The binder covered a surface where a helix of the target, running from about lysine to arginine along one side, lay beside a strand rich in leucine and valine, with charged residues around the rim. The target was a DUF503 domain-containing protein from Pseudomonadota, and the binder was a nanobody. All structures and binding changes here were computed, not measured in the lab.

Target sequence: MPFSRIDNLPEGTLDADVWVAVVSLHLPEAQSLKGRRALVHPIVERAAKAGFAAADLSKGDRWQRAELAFAAVGRPGSGLKDRLSLFVDDLSRDPRLALLDVALEER

Starting nanobody: QVQLQESGGGLVQAGGSLRLSCAASGNIPLGMHLGWYRQAPGKEREFVAGIRGSSTKYADSVKGRFTISRDNAKNTVYLQMNSLKPEDTAVYYCAAIDIAELETYWGQGTQVTVSS

Numbering is sequential along each chain, not by an antibody scheme, and residues are the binder's unless assigned to the target. Each variant was built on the template, the best design so far.

The I99A form of the binder was predicted to grip the target far less tightly. In CDR3, I99 had rested against target V88, D89 and L99, with a backbone hydrogen bond to target S85. Alanine yielded no reliable binding pose, probably because a methyl group could not fill the space between helix and strand.

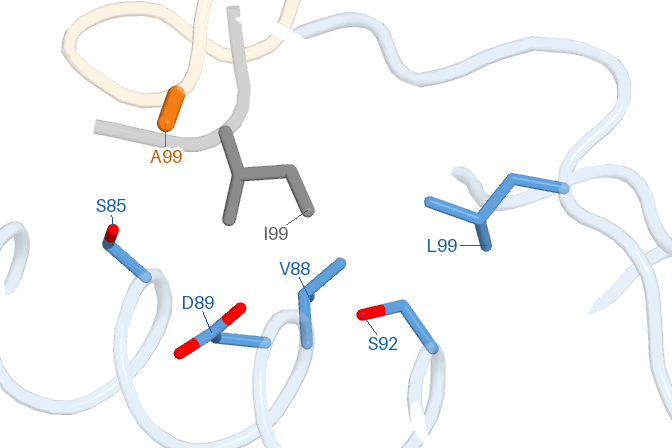
I99A overlaid on the earlier pose, with the old side chain gray, the new one orange, and target residues including V88, D89 and L99 blue. The close-ups each come from a single predicted structure, whose polar contacts are dashed; the description keeps to bonds found in a majority of the models.

Next to the template, the R52N/K57N/I97W variant bound far worse in the prediction. R52 had formed a salt bridge with target D89, K57 had hydrogen-bonded to the backbone of target D94 and L97, and I97 had lain on target L99, L100 and V102. The variant could not be placed with confidence, and no single mutation could be blamed.

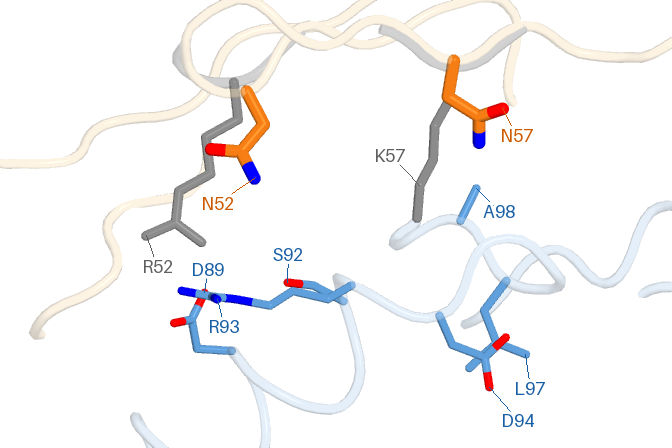
R52N and K57N overlaid on the earlier pose, near target D89, D94 and L97.

Swapped into the template, E103R boosted predicted binding and was kept. Both side chains only grazed target V102, so the contacts did not explain the gain.

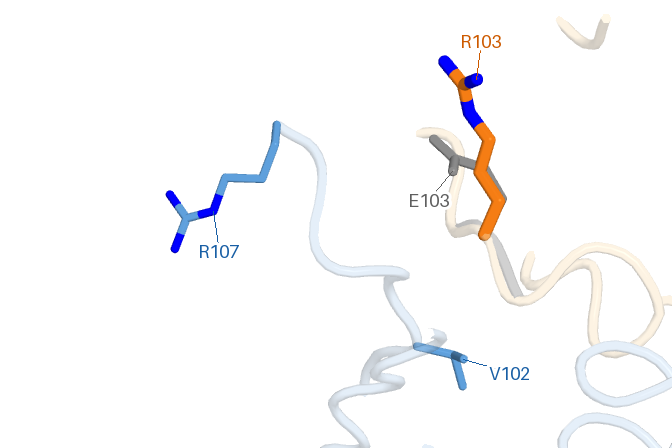
E103R near target V102 and R107.

Our model suggested that I97A greatly hindered recognition of the target. Isoleucine had pressed against target L99 and V102, which alanine scarcely reached, so this greasy stretch of strand apparently needed a larger partner.

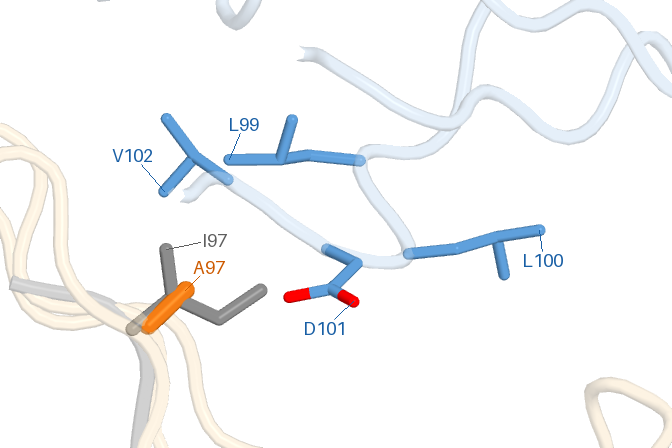
I97A beside target L99, L100, D101 and V102.

The I97F form was predicted to grip more tightly and became the template. The ring lay on target L99 and L100 instead of L99 and V102, and its broad face may have covered the leucines better. The surroundings shifted too: among other changes, H33 gained a hydrogen bond to target D89 and Y37 reached target L99, while T104 lost its backbone pairing with target V102.

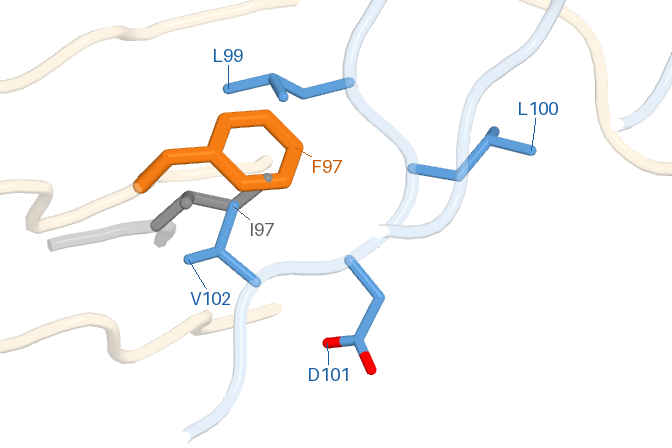
I97F beside target L99, L100, D101 and V102.

Compared with that template, the F97M variant was computed to bind far worse. Methionine still touched target L99 and L100, and H33 lost its bond to target D89 while other contacts formed. These changes hardly explained so large a drop, but a rigid ring may have suited the site better than a flexible chain.

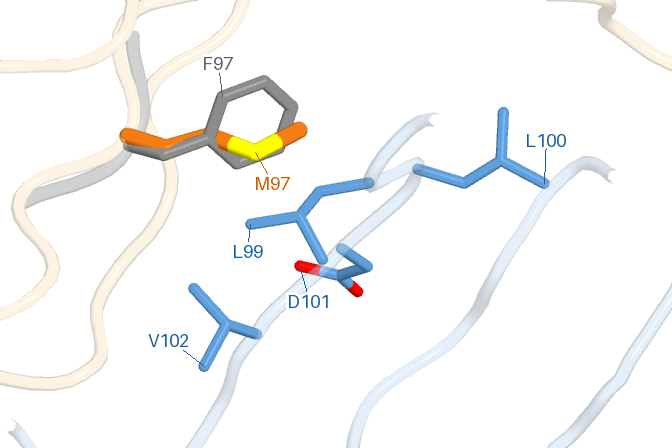
F97M with target residues L99 to V102.

Introduced together, H33V, F97I and T104S impaired predicted binding. V33 gave up histidine's hydrogen bonds to target D89 and S92, and I97 met target L99 and V102 where the ring had met both leucines. S104 kept threonine's hydrogen bonds but not its packing against target D101. Losing the ring plausibly contributed, given the earlier I97F result.

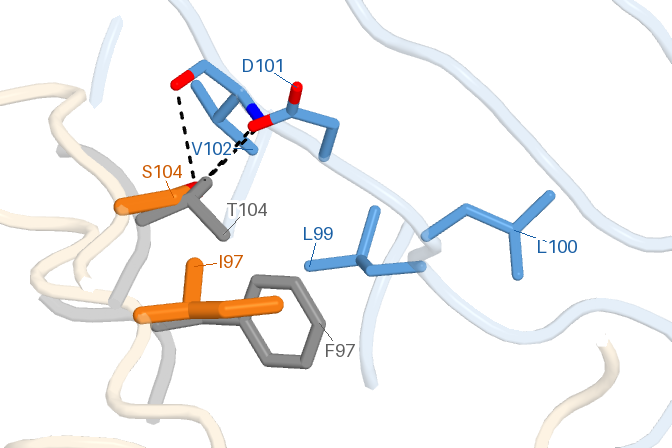
F97I and T104S with target residues L99 to V102.

The model indicated that L102F enhanced recognition, and the mutation was carried forward. Leucine had contacted target S85, V88, V102 and L104. Phenylalanine gave up target V88 and a backbone hydrogen bond with target L104, but added target A21, K81, L84 and A103. Wider coverage of helix and strands probably outweighed those losses.

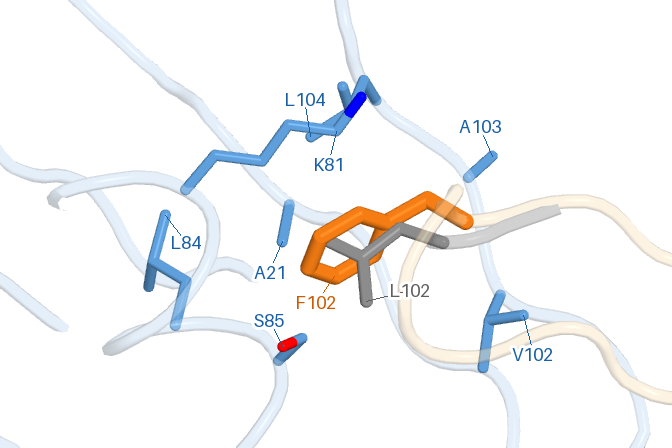
L102F among target A21, K81, L84, S85 and L104.

Next to the template, the P29L variant was predicted to bind about equally well and was not adopted. Neither residue at this CDR1 position made lasting contact with the target.

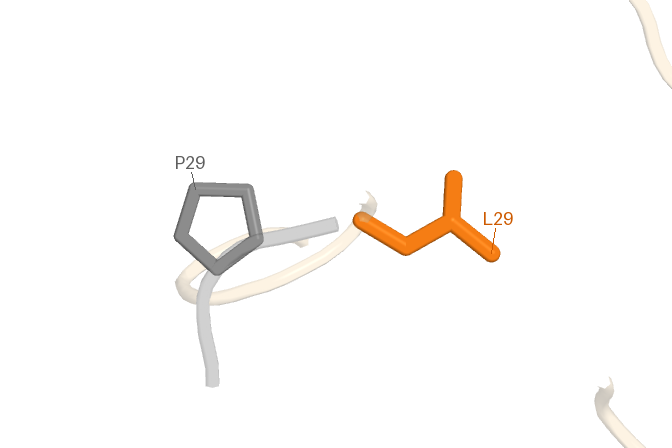
P29L, with the old binder overlaid on the new pose and no target residue close enough to draw.

Placed in the template, F102S impaired computed binding. Serine still touched target A103 and L104 and hydrogen-bonded to the latter's backbone, but it no longer reached the helix, and E101 lost its salt bridge with target K81. A small polar group seemed a poor substitute for the ring's buried surface.

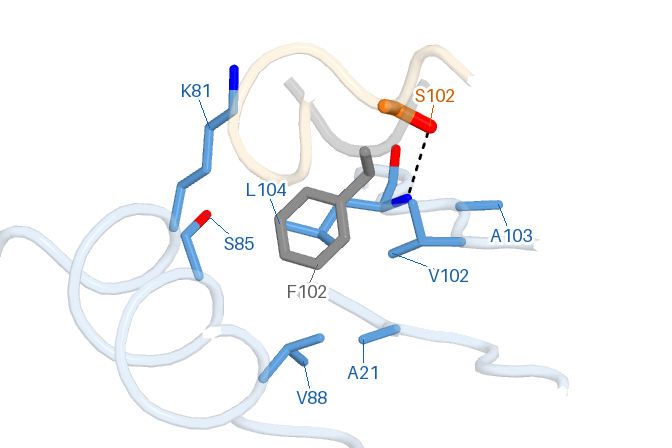
F102S among target A21, K81, S85, A103 and L104.

Our model suggested that A100G left recognition about the same, and the template stood. Alanine and glycine both merely brushed target K81 and S85, so the methyl group probably contributed little.

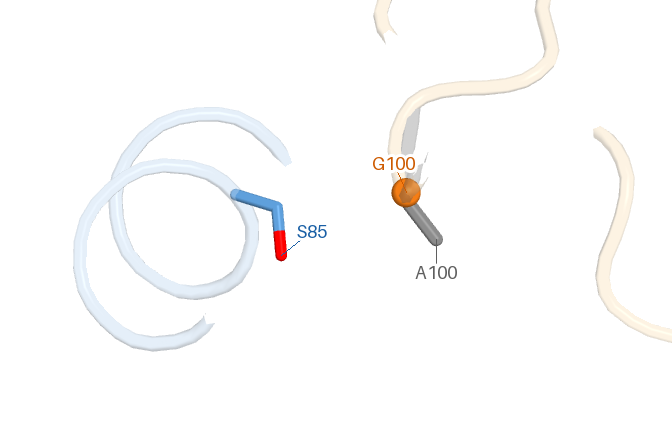
A100G near target S85.

The I99N form was expected to grip far less tightly. Isoleucine had nestled against target S85, V88, D89 and L99, whereas asparagine gave no dependable pose. Since asparagine is similar in size but polar, this result and I99A together suggested that the site needed both bulk and hydrophobicity.

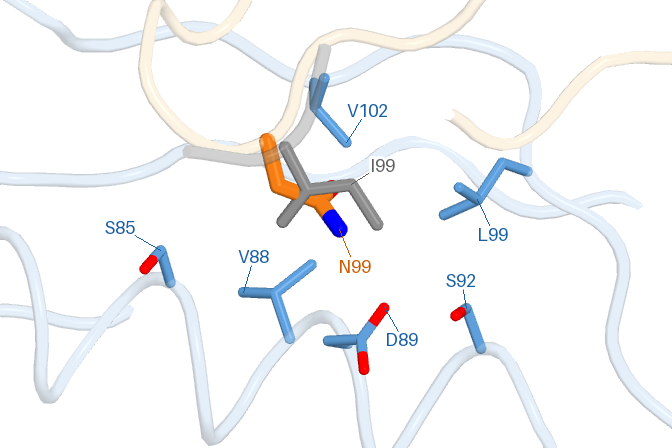
I99N overlaid on the earlier pose, near target S85, V88, D89 and L99.

Against the template, the P29L/H33V/R52Q variant was predicted to bind better, and all three mutations were kept. V33 exchanged a hydrogen bond to target D89 for nonpolar contact with target L99. Q52 replaced the salt bridge to target D89 with hydrogen bonds to target D89 and S92, and lay against target R93, perhaps more comfortably than a positive arginine could. L29 stayed off the target and had been neutral alone, which pointed toward the other two mutations without separating them.

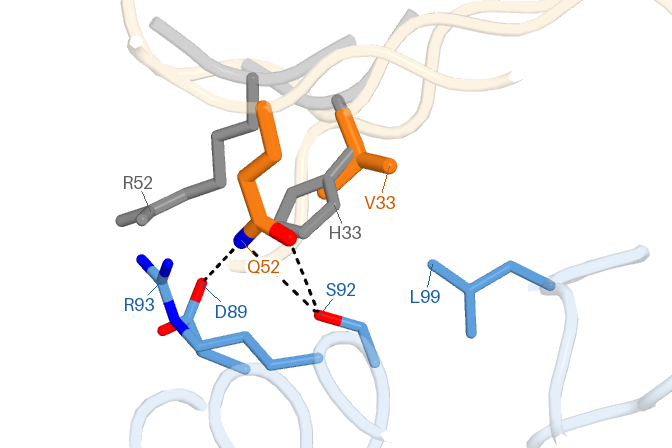
H33V and R52Q near target D89, S92, R93 and L99.

Swapped in together, F97R, A100P and F102L severely impaired predicted binding. F97 had spanned target L99 to V102, F102 had bridged helix and strands, and A100 had only skimmed target K81 and S85. No trustworthy pose remained. A charge on a greasy patch, a proline constraining the loop and a smaller residue at 102 could each have contributed.

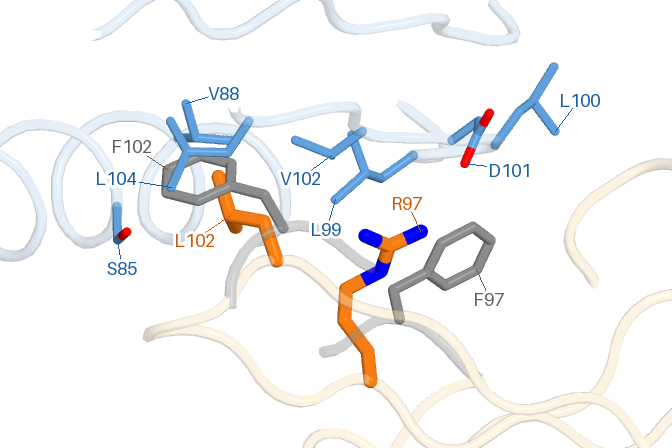
F97R and F102L near target S85, V88, L99, V102 and L104.

According to the model, A100T had little effect on recognition, and it was not retained. I99 gained a backbone hydrogen bond to target S85, but threonine, like alanine, hardly met target K81 and S85.

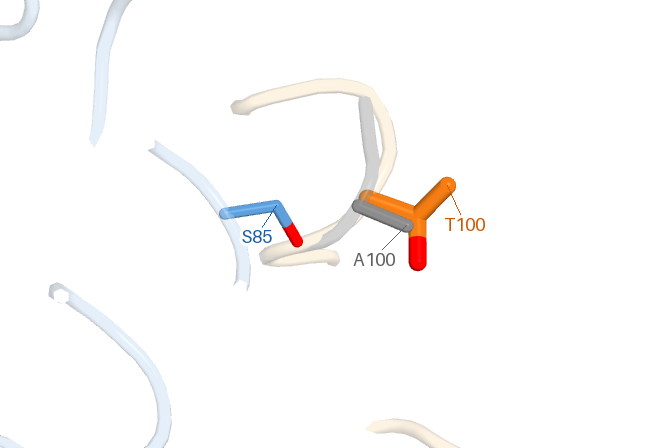
A100T near target S85.

The T104S form was predicted to grip about as tightly, leaving the template unchanged. Serine preserved the packing against target D101 and the hydrogen bonds to that residue and the backbone of target V102. Threonine's methyl group thus appeared dispensable.

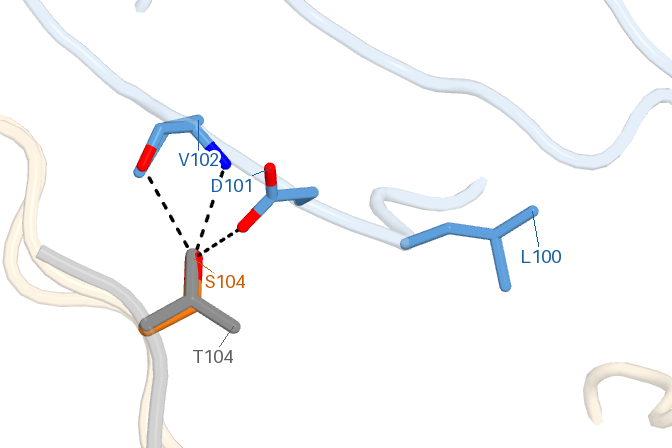
T104S beside target L100, D101 and V102.

Next to the template, the T104L variant bound far worse in the model. Leucine, which has no hydroxyl, lost both hydrogen bonds and lay on target L99 and L100 instead. Elsewhere, V33 parted from target L99 and Q52 lost its bond to target S92. Since serine had been tolerated, the hydroxyl, small size or both probably mattered.

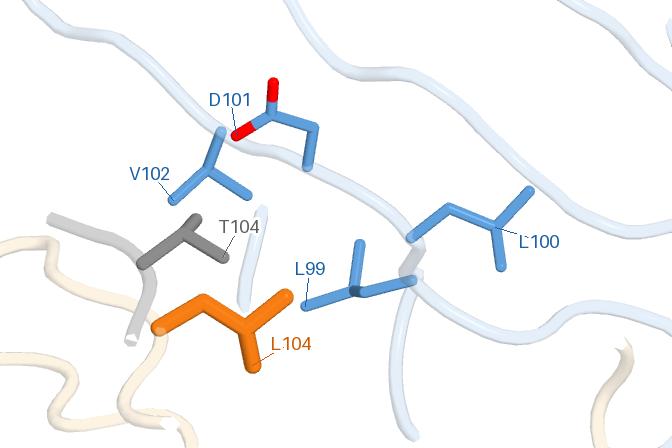
T104L with target residues L99 to V102.

The best design overall carried P29L, H33V, R52Q, I97F, L102F and E103R. It was predicted to bind far better than the start, with a confidently modelled interface.

Final nanobody: QVQLQESGGGLVQAGGSLRLSCAASGNILLGMVLGWYRQAPGKEREFVAGIQGSSTKYADSVKGRFTISRDNAKNTVYLQMNSLKPEDTAVYYCAAFDIAEFRTYWGQGTQVTVSS

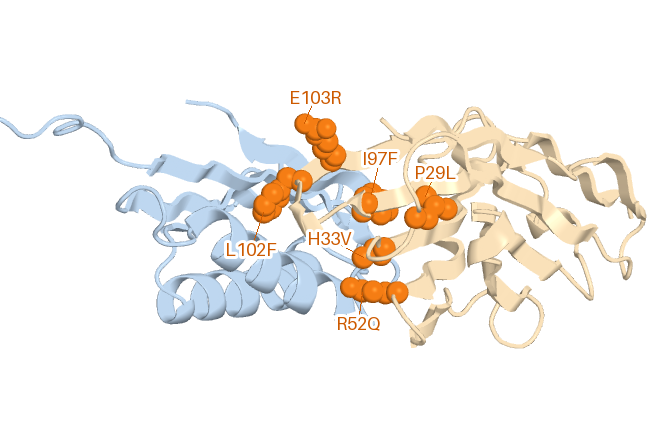
The final complex, with the target pale blue, the binder pale orange and side chains that differ from the start as orange spheres.

Against this target, the predictions favored three hydrophobic anchors in CDR3: phenylalanine at 97 over target L99 and L100, isoleucine at 99 between helix and strand, and phenylalanine at 102 reaching from target K81 and L84 to L104. Position 104 did best with a small hydroxyl side chain, threonine or serine, bonding to target D101 and the backbone of target V102. Valine at 33 and glutamine at 52 were favored in combination, and arginine at 103 for reasons the contacts did not reveal.

Around this core, Y37, F47 and W106 covered target A98 to L100, K57 bonded to the target backbone, and E44 and E101 paired with positive target residues, although none of these was mutated alone. Positions 29 and 100 were indifferent to the single mutations tried. The predictions argued against alanine or methionine at 97, a small or polar residue at 99 or 102, and leucine at 104.